# Redesigning a minibinder for an archaeal CO dehydrogenase/acetyl-CoA synthase epsilon subunit

Target, the epsilon subunit: MIRRPIPWRPTARTGPRQGVAVDARTMKRIIAEAENPIVVAGPKVRHDPLYLELALGISKRYGAPIFATGGSIRAFAEKGVKARQIGLLQLVNRLLDPEWKVGKGRVDVAVFIGTEYAIANNVFSTLKNWGDVKTLSISPYFQPNATVSFGNTSEEIFKEYMEELQR

Starting binder, 66 residues: SSKAKFIKYLRLIESAKSLDELEKLFEEASKVFNEDEFSELMAFFYLKYRILSGGKFSFKDFKFRF

Computed backbone of the complex, before any changes:
Amino acid sequence: MIRRPIPWRPTARTGPRQGVAVDARTMKRIIAEAENPIVVAGPKVRHDPLYLELALGISKRYGAPIFATGGSIRAFAEKGVKARQIGLLQLVNRLLDPEWKVGKGRVDVAVFIGTEYAIANNVFSTLKNWGDVKTLSISPYFQPNATVSFGNTSEEIFKEYMEELQR
Amino acid sequence: SSKAKFIKYLRLIESAKSLDELEKLFEEASKVFNEDEFSELMAFFYLKYRILSGGKFSFKDFKFRF
């Protein structure tokens, strides 16, 4: 059997359910309206204190448990903050399970912070196609498979957005 | 249903305990799913391969192909 390399890029399927690009004030409002939100913290949180502080701020403000992926758990432990270590594959299976409960019940909103673009894009596609959780992408790069995402931003605008999310 | 089948395989990928087991599952999935569904599963095969290979590798270390 001829084996072919796995493409690094996710499928570019943008289907009729493409996500909505919003600004930081709209993103804040959507998180505030969530009934049972979680924070999904990716590997960027390990290396960029602005991402760590954002994950902590959103978690504290909205009572959203932190799920630490990509080896980010140590960053939260160093801050004395409770987080649950989980891989993205494991988390996707939990979010697709109608019996999985976190805190107040089923997760309705998952806020993704500091995840790797290509992997997160595939995660968003799967959650969109097979689940009902709303995915919110906090990233300078537009995520068409998320429910809601920032548009493509400059570094300066993204920093302004990160600050606004914490006001 | 298509949903039940996709979720079943996603859980099977999560449960795999060795690269041999993952490779057999990869071969099965390549015959079961259409191109779009299988391409989407590839991301999760990649994530699991990364876990079972000790957490470090580049794209060229990934052994599964389609």
């Amino acid at each position: 059997m001829i084996r072919r390399p796995i493409p690094w890029r996710p499928t570019a399927r943008t289907g009729p359910r493409q996500g909505v690009a919003v600004d930081a004030r709209t993103m804040k409002r959507i998180i505030a309206e969530a009934e049972n939100p979680i924070v999904v913290a990716g590997p960027k949180v390990r290396h960029d204190p602005l991402y760590l502080e954002l994950a902590l701020g959103i978690s504290k403000r909205y009572g959203a448990p932190i799920f630490a992926t990509g080896g980010s758990i140590r960053a939260f432990a160093e801050k004395g903050v409770k987080a649950r270590q989980i891989g993205l594959l494991q988390l996707v299976n939990r979010l697709l399970d109608p019996e999985w409960k976190v805190g107040k019940g089923r997760v309705d909103v998952a806020v993704f912070i500091g995840t790797e673009y290509a992997i997160a894009n595939n995660v968003f596609s799967t959650l969109k196609n097979w689940g009902d959780v709303k995915t919110l992408s906090i990233s300078p790069y537009f995520q068409p498979n998320a429910t809601v995402s920032f548009g493509n931003t400059s570094e300066e605008i993204f920093k302004e957005y990160m600050e606004e999310l914490q006001r | 249903s298509s949903k039940a089948k996709f979720i079943k395989y996603l859980r099977l990928i999560e449960s795999a305990k060795s690269l041999d087991e993952l490779e057999k599952l990869f071969e099965e999935a390549s015959k079961v799913f259409n191109e779009d569904e299988f391409s989407e599963l590839m991301a999760f095969f990649y994530l699991k391969y990364r876990i079972l290979s000790g957490g470090k590798f580049s794209f060229k270390d990934f052994k599964f192909r389609f």

The target site combines helical stretches around Leu89 and Thr126 with loop residues including Ile6, Trp8, Arg13 and Glu116. The binder meets it mainly through its first and third helices. All structures and binding outcomes here are computational predictions, not measurements. Each variant is compared with the parent, the best design up to that point.

## Glu23Lys/Asp36Pro

Should I expect Glu23Lys/Asp36Pro to alter binding? No, predicted binding is about the same, and the parent stays. Position 23, in the second helix, has no stable target contact either way. In the third helix, Pro36 still rests against target Arg13 but cannot make the aspartate's salt bridge. The pose shifts, and that bridge appears dispensable.

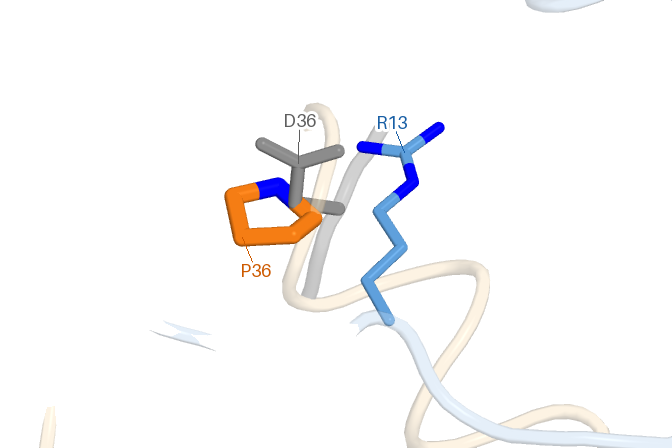
Asp36Pro near target Arg13, with the old side chain gray, the new one orange and target residues blue. Dashes in these pictures mark polar contacts in a single prediction; the description keeps to bonds found in a majority of the models.

## Glu14Asp/Tyr46Lys

Is Glu14Asp/Tyr46Lys better, worse or the same? Far worse in the prediction, so it is dropped. In the first helix, Glu14 hydrogen-bonds to target Asn93 and forms a salt bridge with Arg94. Aspartate keeps the charge but loses both links, probably for lack of reach. Lys46 gives up the tyrosine's contact with target Ile119, and the pose shifts. Either change could be responsible.

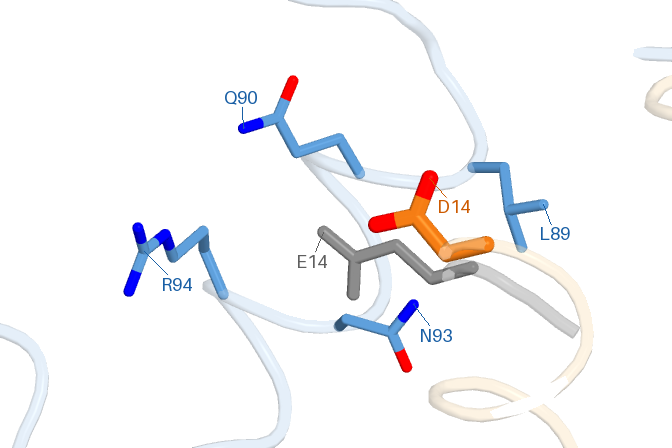
Glu14Asp beside target Leu89, Gln90, Asn93 and Arg94.

## Glu27Met/Leu47Ile

Would you expect Glu27Met/Leu47Ile to destabilise the complex? Yes, the modelled complex is less stable, and the parent stays. Position 27 loses only a marginal contact with target Met1, while Ile47 meets target Ile119 as leucine does. The contacts leave the decline unexplained, though isoleucine's branching near the backbone may suit the third helix less well.

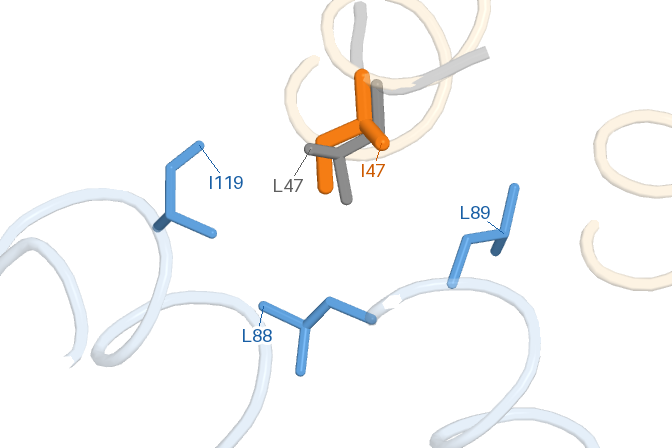
Leu47Ile near target Leu88, Leu89 and Ile119.

## Leu10Phe/Glu40Arg

With Leu10Phe/Glu40Arg, is binding tightened or loosened? Greatly loosened, by the look of the prediction, which finds no reliable placement; the pair is discarded. In the parent, the backbone of Leu10 hydrogen-bonds to target Asn93, and Glu40 bonds to target Ser125, Thr126 and Asn129. Both replacements are bulkier and might crowd the interface.

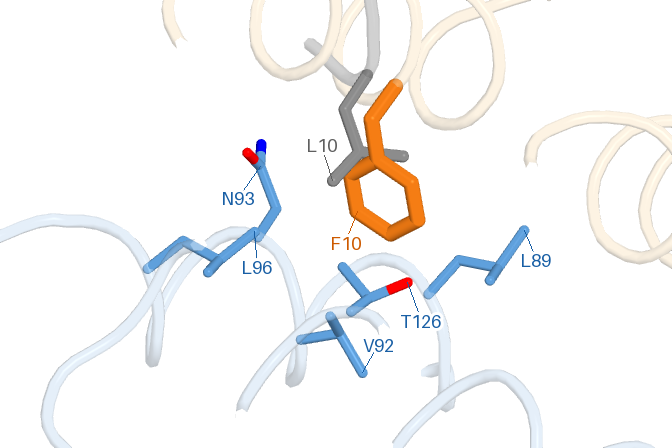
Leu10Phe among target Leu89, Val92, Asn93, Leu96 and Thr126.

## Ser2Glu/Lys5Arg

Would Ser2Glu/Lys5Arg help or hurt? Neither, really, as modelled, and the parent stays. Glu2 lies against target Trp130 as serine does, and position 5 makes no lasting contact. The pose shifts, and binder Glu40 loses its bond to target Ser125 without evident cost.

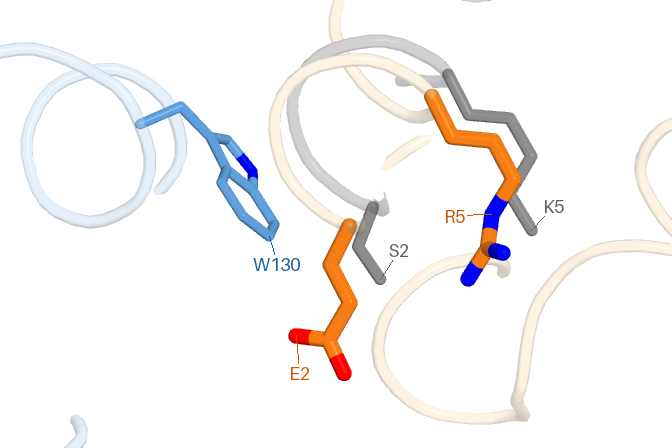
Ser2Glu/Lys5Arg with target Trp130.

## Arg11Met/Arg65Ala

Could you tell me whether Arg11Met/Arg65Ala improves affinity? No, predicted affinity is steady, so neither change is kept. Arg11 only grazes target Asn93 and Asp97, whereas methionine settles against Asn93. Position 65, in the fourth helix, stays clear of the target. The added contact brings no apparent net benefit.

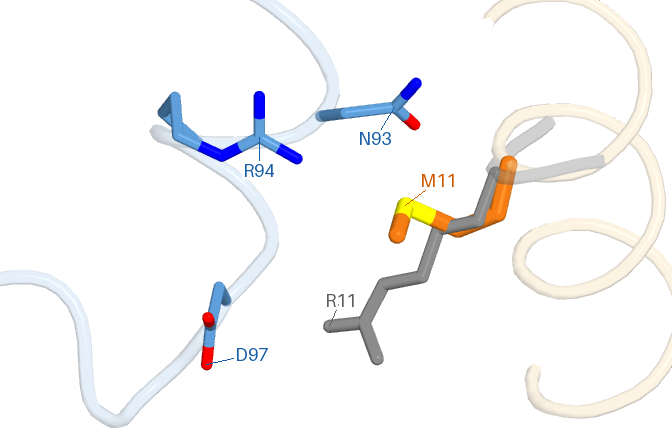
Arg11Met near target Asn93, Arg94 and Asp97.

## Glu14Ile/Glu40His

Should I expect Glu14Ile/Glu40His to leave binding intact? No, predicted binding is far worse, and the pair is dropped. Ile14 touches target Leu89, but its hydrocarbon side chain cannot bond with Asn93 or Arg94. His40 still finds hydrogen-bond partners in target Ser125, Asn129 and Trp130. Position 14 therefore seems the likelier cause, though it is not tested alone.

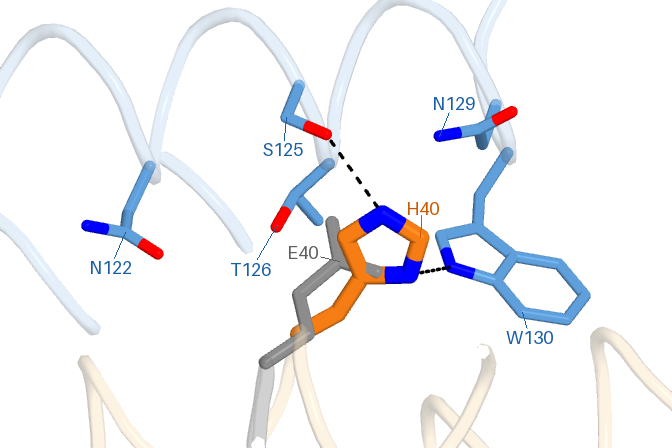
Glu40His beside target Ser125, Thr126, Asn129 and Trp130.

## Ser2Arg/Glu37Met

How does Ser2Arg/Glu37Met compare with the parent? It is predicted to bind better and becomes the new parent. Arg2 has less contact with target Trp130 than serine does, but Met37, in the third helix, lies against a ring that glutamate only brushes. Flexible, nonpolar methionine suits an aromatic surface and plausibly explains the gain, although the changes are not separated. Binder Met42 and Phe62 also gain contact with target Trp8.

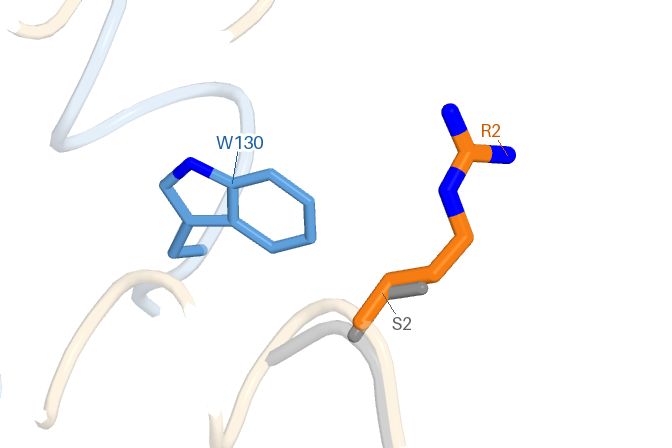
Ser2Arg near target Trp130.

## Phe33Asp/Phe44His

Is Phe33Asp/Phe44His likely to destabilise the complex? Yes, severely: no credible complex is predicted, and the parent stays. Phe44, in the middle of the third helix, nestles among target Leu89, Val92, Val123 and Thr126. Smaller, polar histidine is probably a poor match for this largely hydrophobic patch. Phe33, in a loop, has no stable target contact but might support the binder's fold.

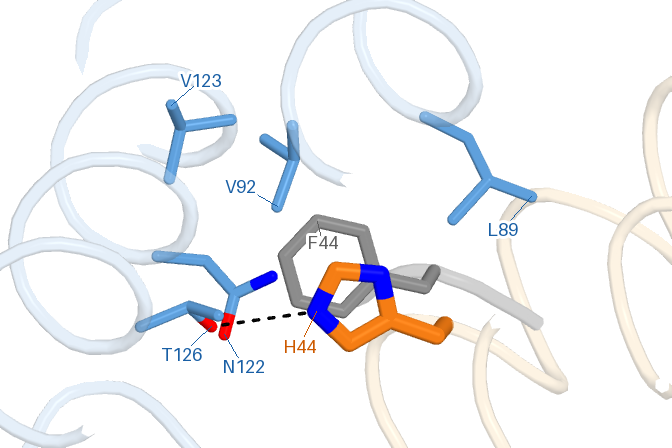
Phe44His among target Leu89, Val92, Val123 and Thr126.

## Leu47Met/Ile51Ala

Does Leu47Met/Ile51Ala tighten or loosen binding? It tightens predicted binding, and both changes join the parent. Met47 keeps leucine's contact with target Ile119 and also reaches Leu88 and Leu89. A longer, unbranched chain seems to fit this nonpolar surface better. Position 51 stays off the target, but the smaller alanine could contribute indirectly.

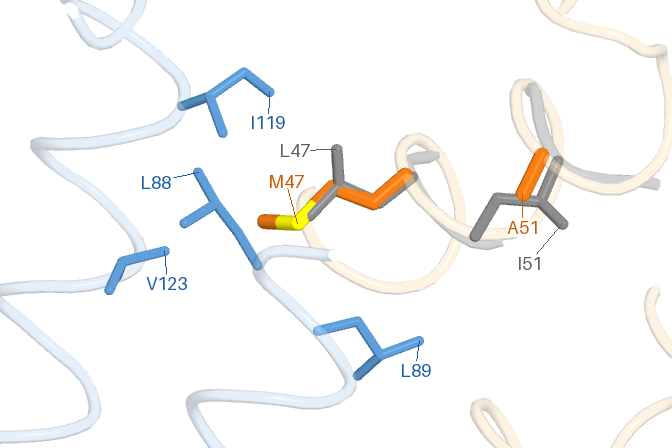
Leu47Met/Ile51Ala near target Leu88, Leu89, Ile119 and Val123.

## Ser39Lys/Lys48Gln

Would Ser39Lys/Lys48Gln help or hurt the interaction? Neither, in the model, so the parent is unchanged. Serine at 39 skims target Trp8, and lysine only skims Pro7 and Trp8. Gln48 rests on target Leu89 as lysine does, suggesting that this contact needs no positive charge.

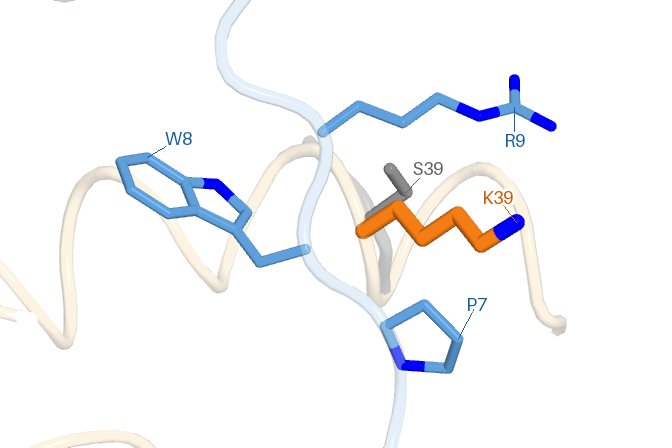
Ser39Lys beside target Pro7, Trp8 and Arg9.

## Lys24Glu/Glu40Leu

Might Lys24Glu/Glu40Leu improve affinity? No, computed affinity holds about level, and the pair is not kept. Position 24 makes no lasting target contact. Leu40 gives up glutamate's hydrogen bonds to target Thr126 and Asn129 and lies against Asn122 and Thr126. Nonpolar contact can apparently stand in for those bonds.

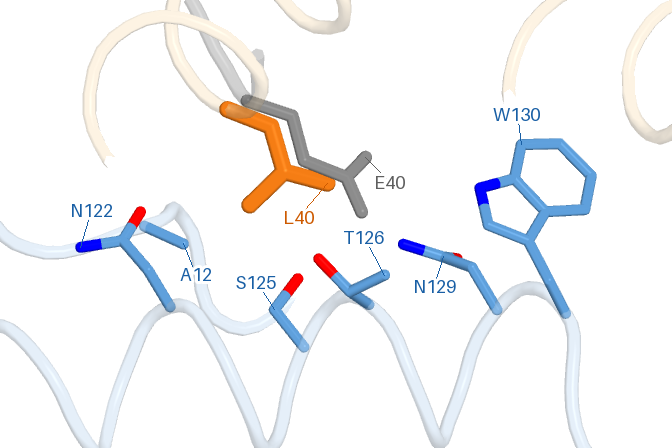
Glu40Leu near target Asn122, Thr126 and Asn129.

## Phe38Tyr/Phe44Gln

Should I expect Phe38Tyr/Phe44Gln to change binding? Yes, much for the worse in the prediction, which cannot place the binder reliably; the parent stays. Tyrosine adds a hydroxyl to the ring that meets target Ile6. Glutamine puts a polar amide where Phe44 covers target Leu89, Val92 and Val123, probably the larger disruption.

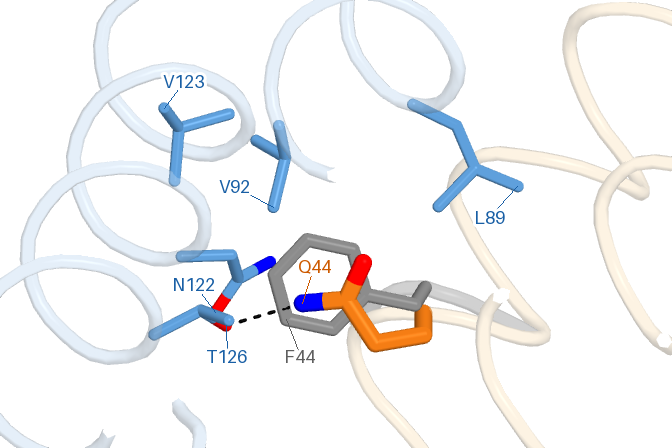
Phe44Gln among target Leu89, Val92, Val123 and Thr126.

## Ser30Tyr/Phe44Leu

Is Ser30Tyr/Phe44Leu better, worse or the same? Far worse as modelled, with no dependable binding position, so it is discarded. Leucine keeps position 44 hydrophobic but lacks the broad ring that spans the target patch. Ser30, in the second helix, has no stable target contact, though a bulky tyrosine there could cause trouble of its own.

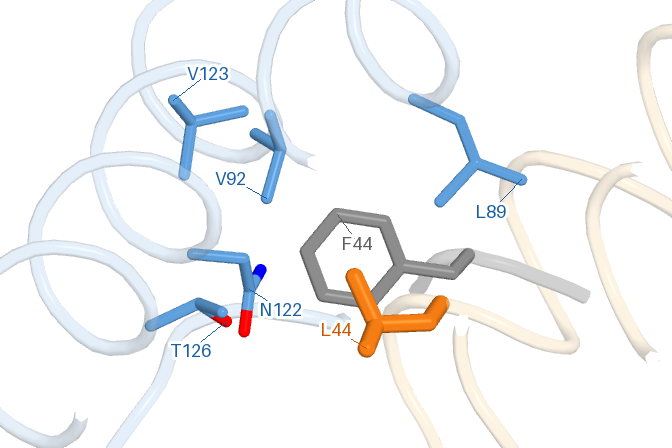
Phe44Leu facing target Leu89, Val92, Val123 and Thr126.

## Arg2Ile/Phe44Leu

Would you expect Arg2Ile/Phe44Leu to destabilise the complex? Yes, predicted stability falls sharply, and the parent stays. Position 2 loses only a faint contact with target Trp130. Leu44 retains target Leu89 but loses Val92, Val123 and Thr126. Together with the other replacements at 44, this suggests that the patch needs phenylalanine's size and shape as well as its hydrophobicity.

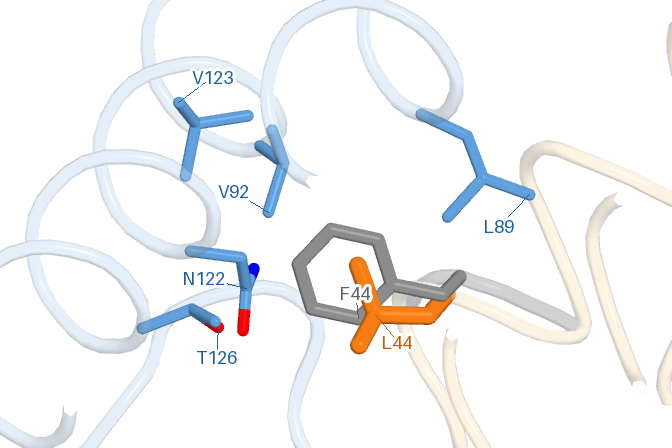
Phe44Leu with target Leu89, Val92, Asn122, Val123 and Thr126.

## Phe6Gln/Glu14Leu

With Phe6Gln/Glu14Leu, is binding tightened or loosened? Much loosened, it appears: no trustworthy complex is predicted, and the pair is dropped. Glutamine removes the first-helix ring that lies against target Thr126 and Trp130. Leucine cannot make Glu14's polar links to target Asn93 and Arg94. Both losses may matter.

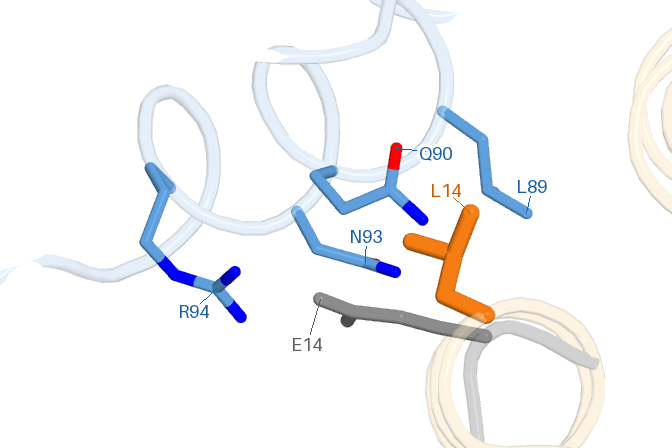
Glu14Leu, laid onto the parent's pose, beside target Leu89, Gln90, Asn93 and Arg94.

## Glu23Asp/Phe38Tyr

Would Glu23Asp/Phe38Tyr help or hurt? Hurt, according to the prediction, so the parent stays. Asp23 gains only a glancing contact with target Arg3. Tyr38 loosens the ring's contact with target Ile6, perhaps because a hydroxyl suits that nonpolar neighbour poorly. Binder Arg50 also loses its salt bridge to target Glu116, which may contribute.

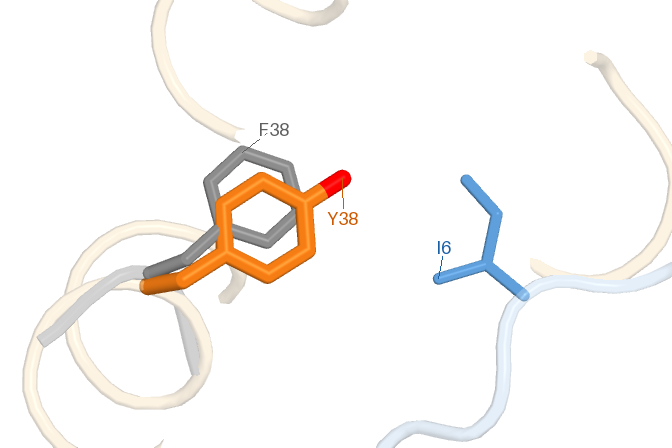
Phe38Tyr beside target Ile6.

## Arg11Leu/Phe59Tyr

Can you tell me whether Arg11Leu/Phe59Tyr improves affinity? No, expected affinity is about the same, and neither change is kept. Leu11 meets target Asn93 and removes a positive charge near target Arg94, yet easing that repulsion brings no clear gain. In the fourth helix, Tyr59 preserves phenylalanine's contact with target Trp8.

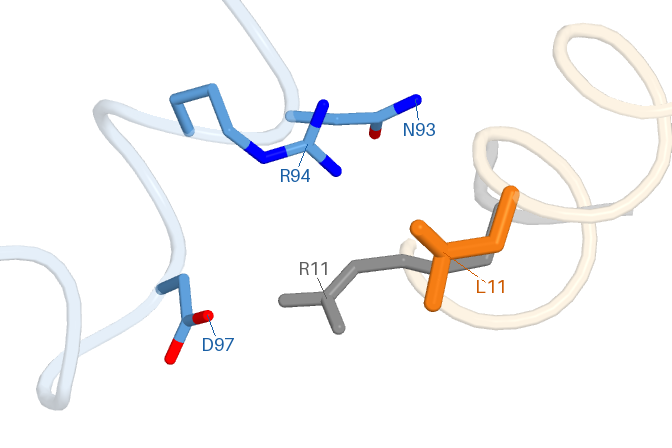
Arg11Leu near target Asn93, Arg94 and Asp97.

## Arg2Gly/Glu40Arg

Should I expect Arg2Gly/Glu40Arg to leave binding intact? No, predicted binding worsens, and the parent stays. Arg40 hydrogen-bonds to target Ser125 in place of Thr126 and Asn129. Since leucine also forgoes those bonds without harm, arginine's length or charge is a likelier problem. Gly2 leaves target Trp130 and may fray the first helix, where Lys3 loses its bond to the Trp130 backbone.

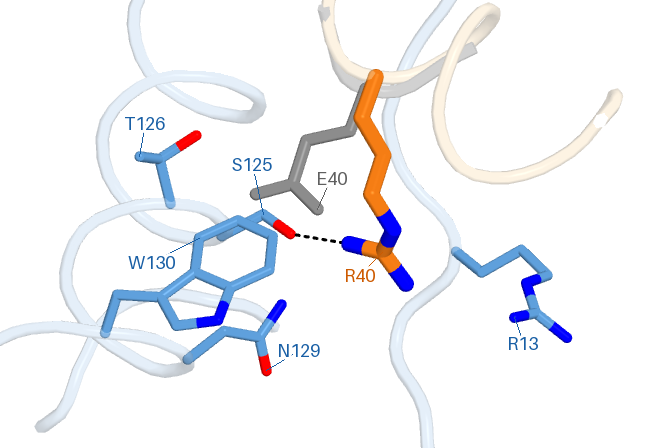
Glu40Arg near target Arg13, Ser125, Thr126 and Asn129.

## What the target wants from a binder

The best design carries Ser2Arg/Glu37Met/Leu47Met/Ile51Ala. It has a confidently modelled interface and is predicted to bind better than the starting binder.

Final sequence: SRKAKFIKYLRLIESAKSLDELEKLFEEASKVFNEDMFSELMAFFYMKYRALSGGKFSFKDFKFRF

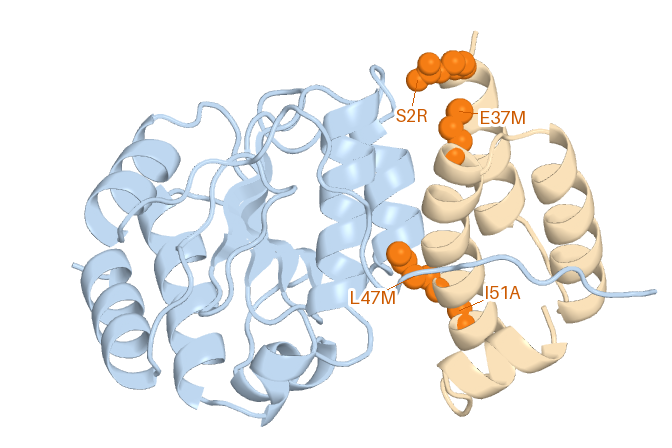
The whole final complex, with the target pale blue, the binder pale orange and side chains that differ from the start as orange spheres.

Because the changes come in pairs, conclusions about single positions are inferences. The predictions most strongly favor keeping Phe44 against target Leu89, Val92, Val123 and Thr126, and Glu14 within reach of target Asn93 and Arg94. Every variant replacing either fares far worse, even with leucine at 44 or aspartate at 14.

Around these anchors, the predictions favor flexible nonpolar side chains: Met37 against target Trp130, and Met47 across target Leu88, Leu89 and Ile119. They also support retaining the binder's Phe6, Leu10, Phe38 and Tyr46, on thinner evidence. Position 40 accepts glutamate or leucine, while binder positions 11, 36, 39, 48 and 59 tolerate the replacements tried.

Above all, the predictions favor avoiding smaller or polar residues at 44 and shorter or nonpolar ones at 14, and, less firmly, arginine at 40, tyrosine at 38 and isoleucine at 47.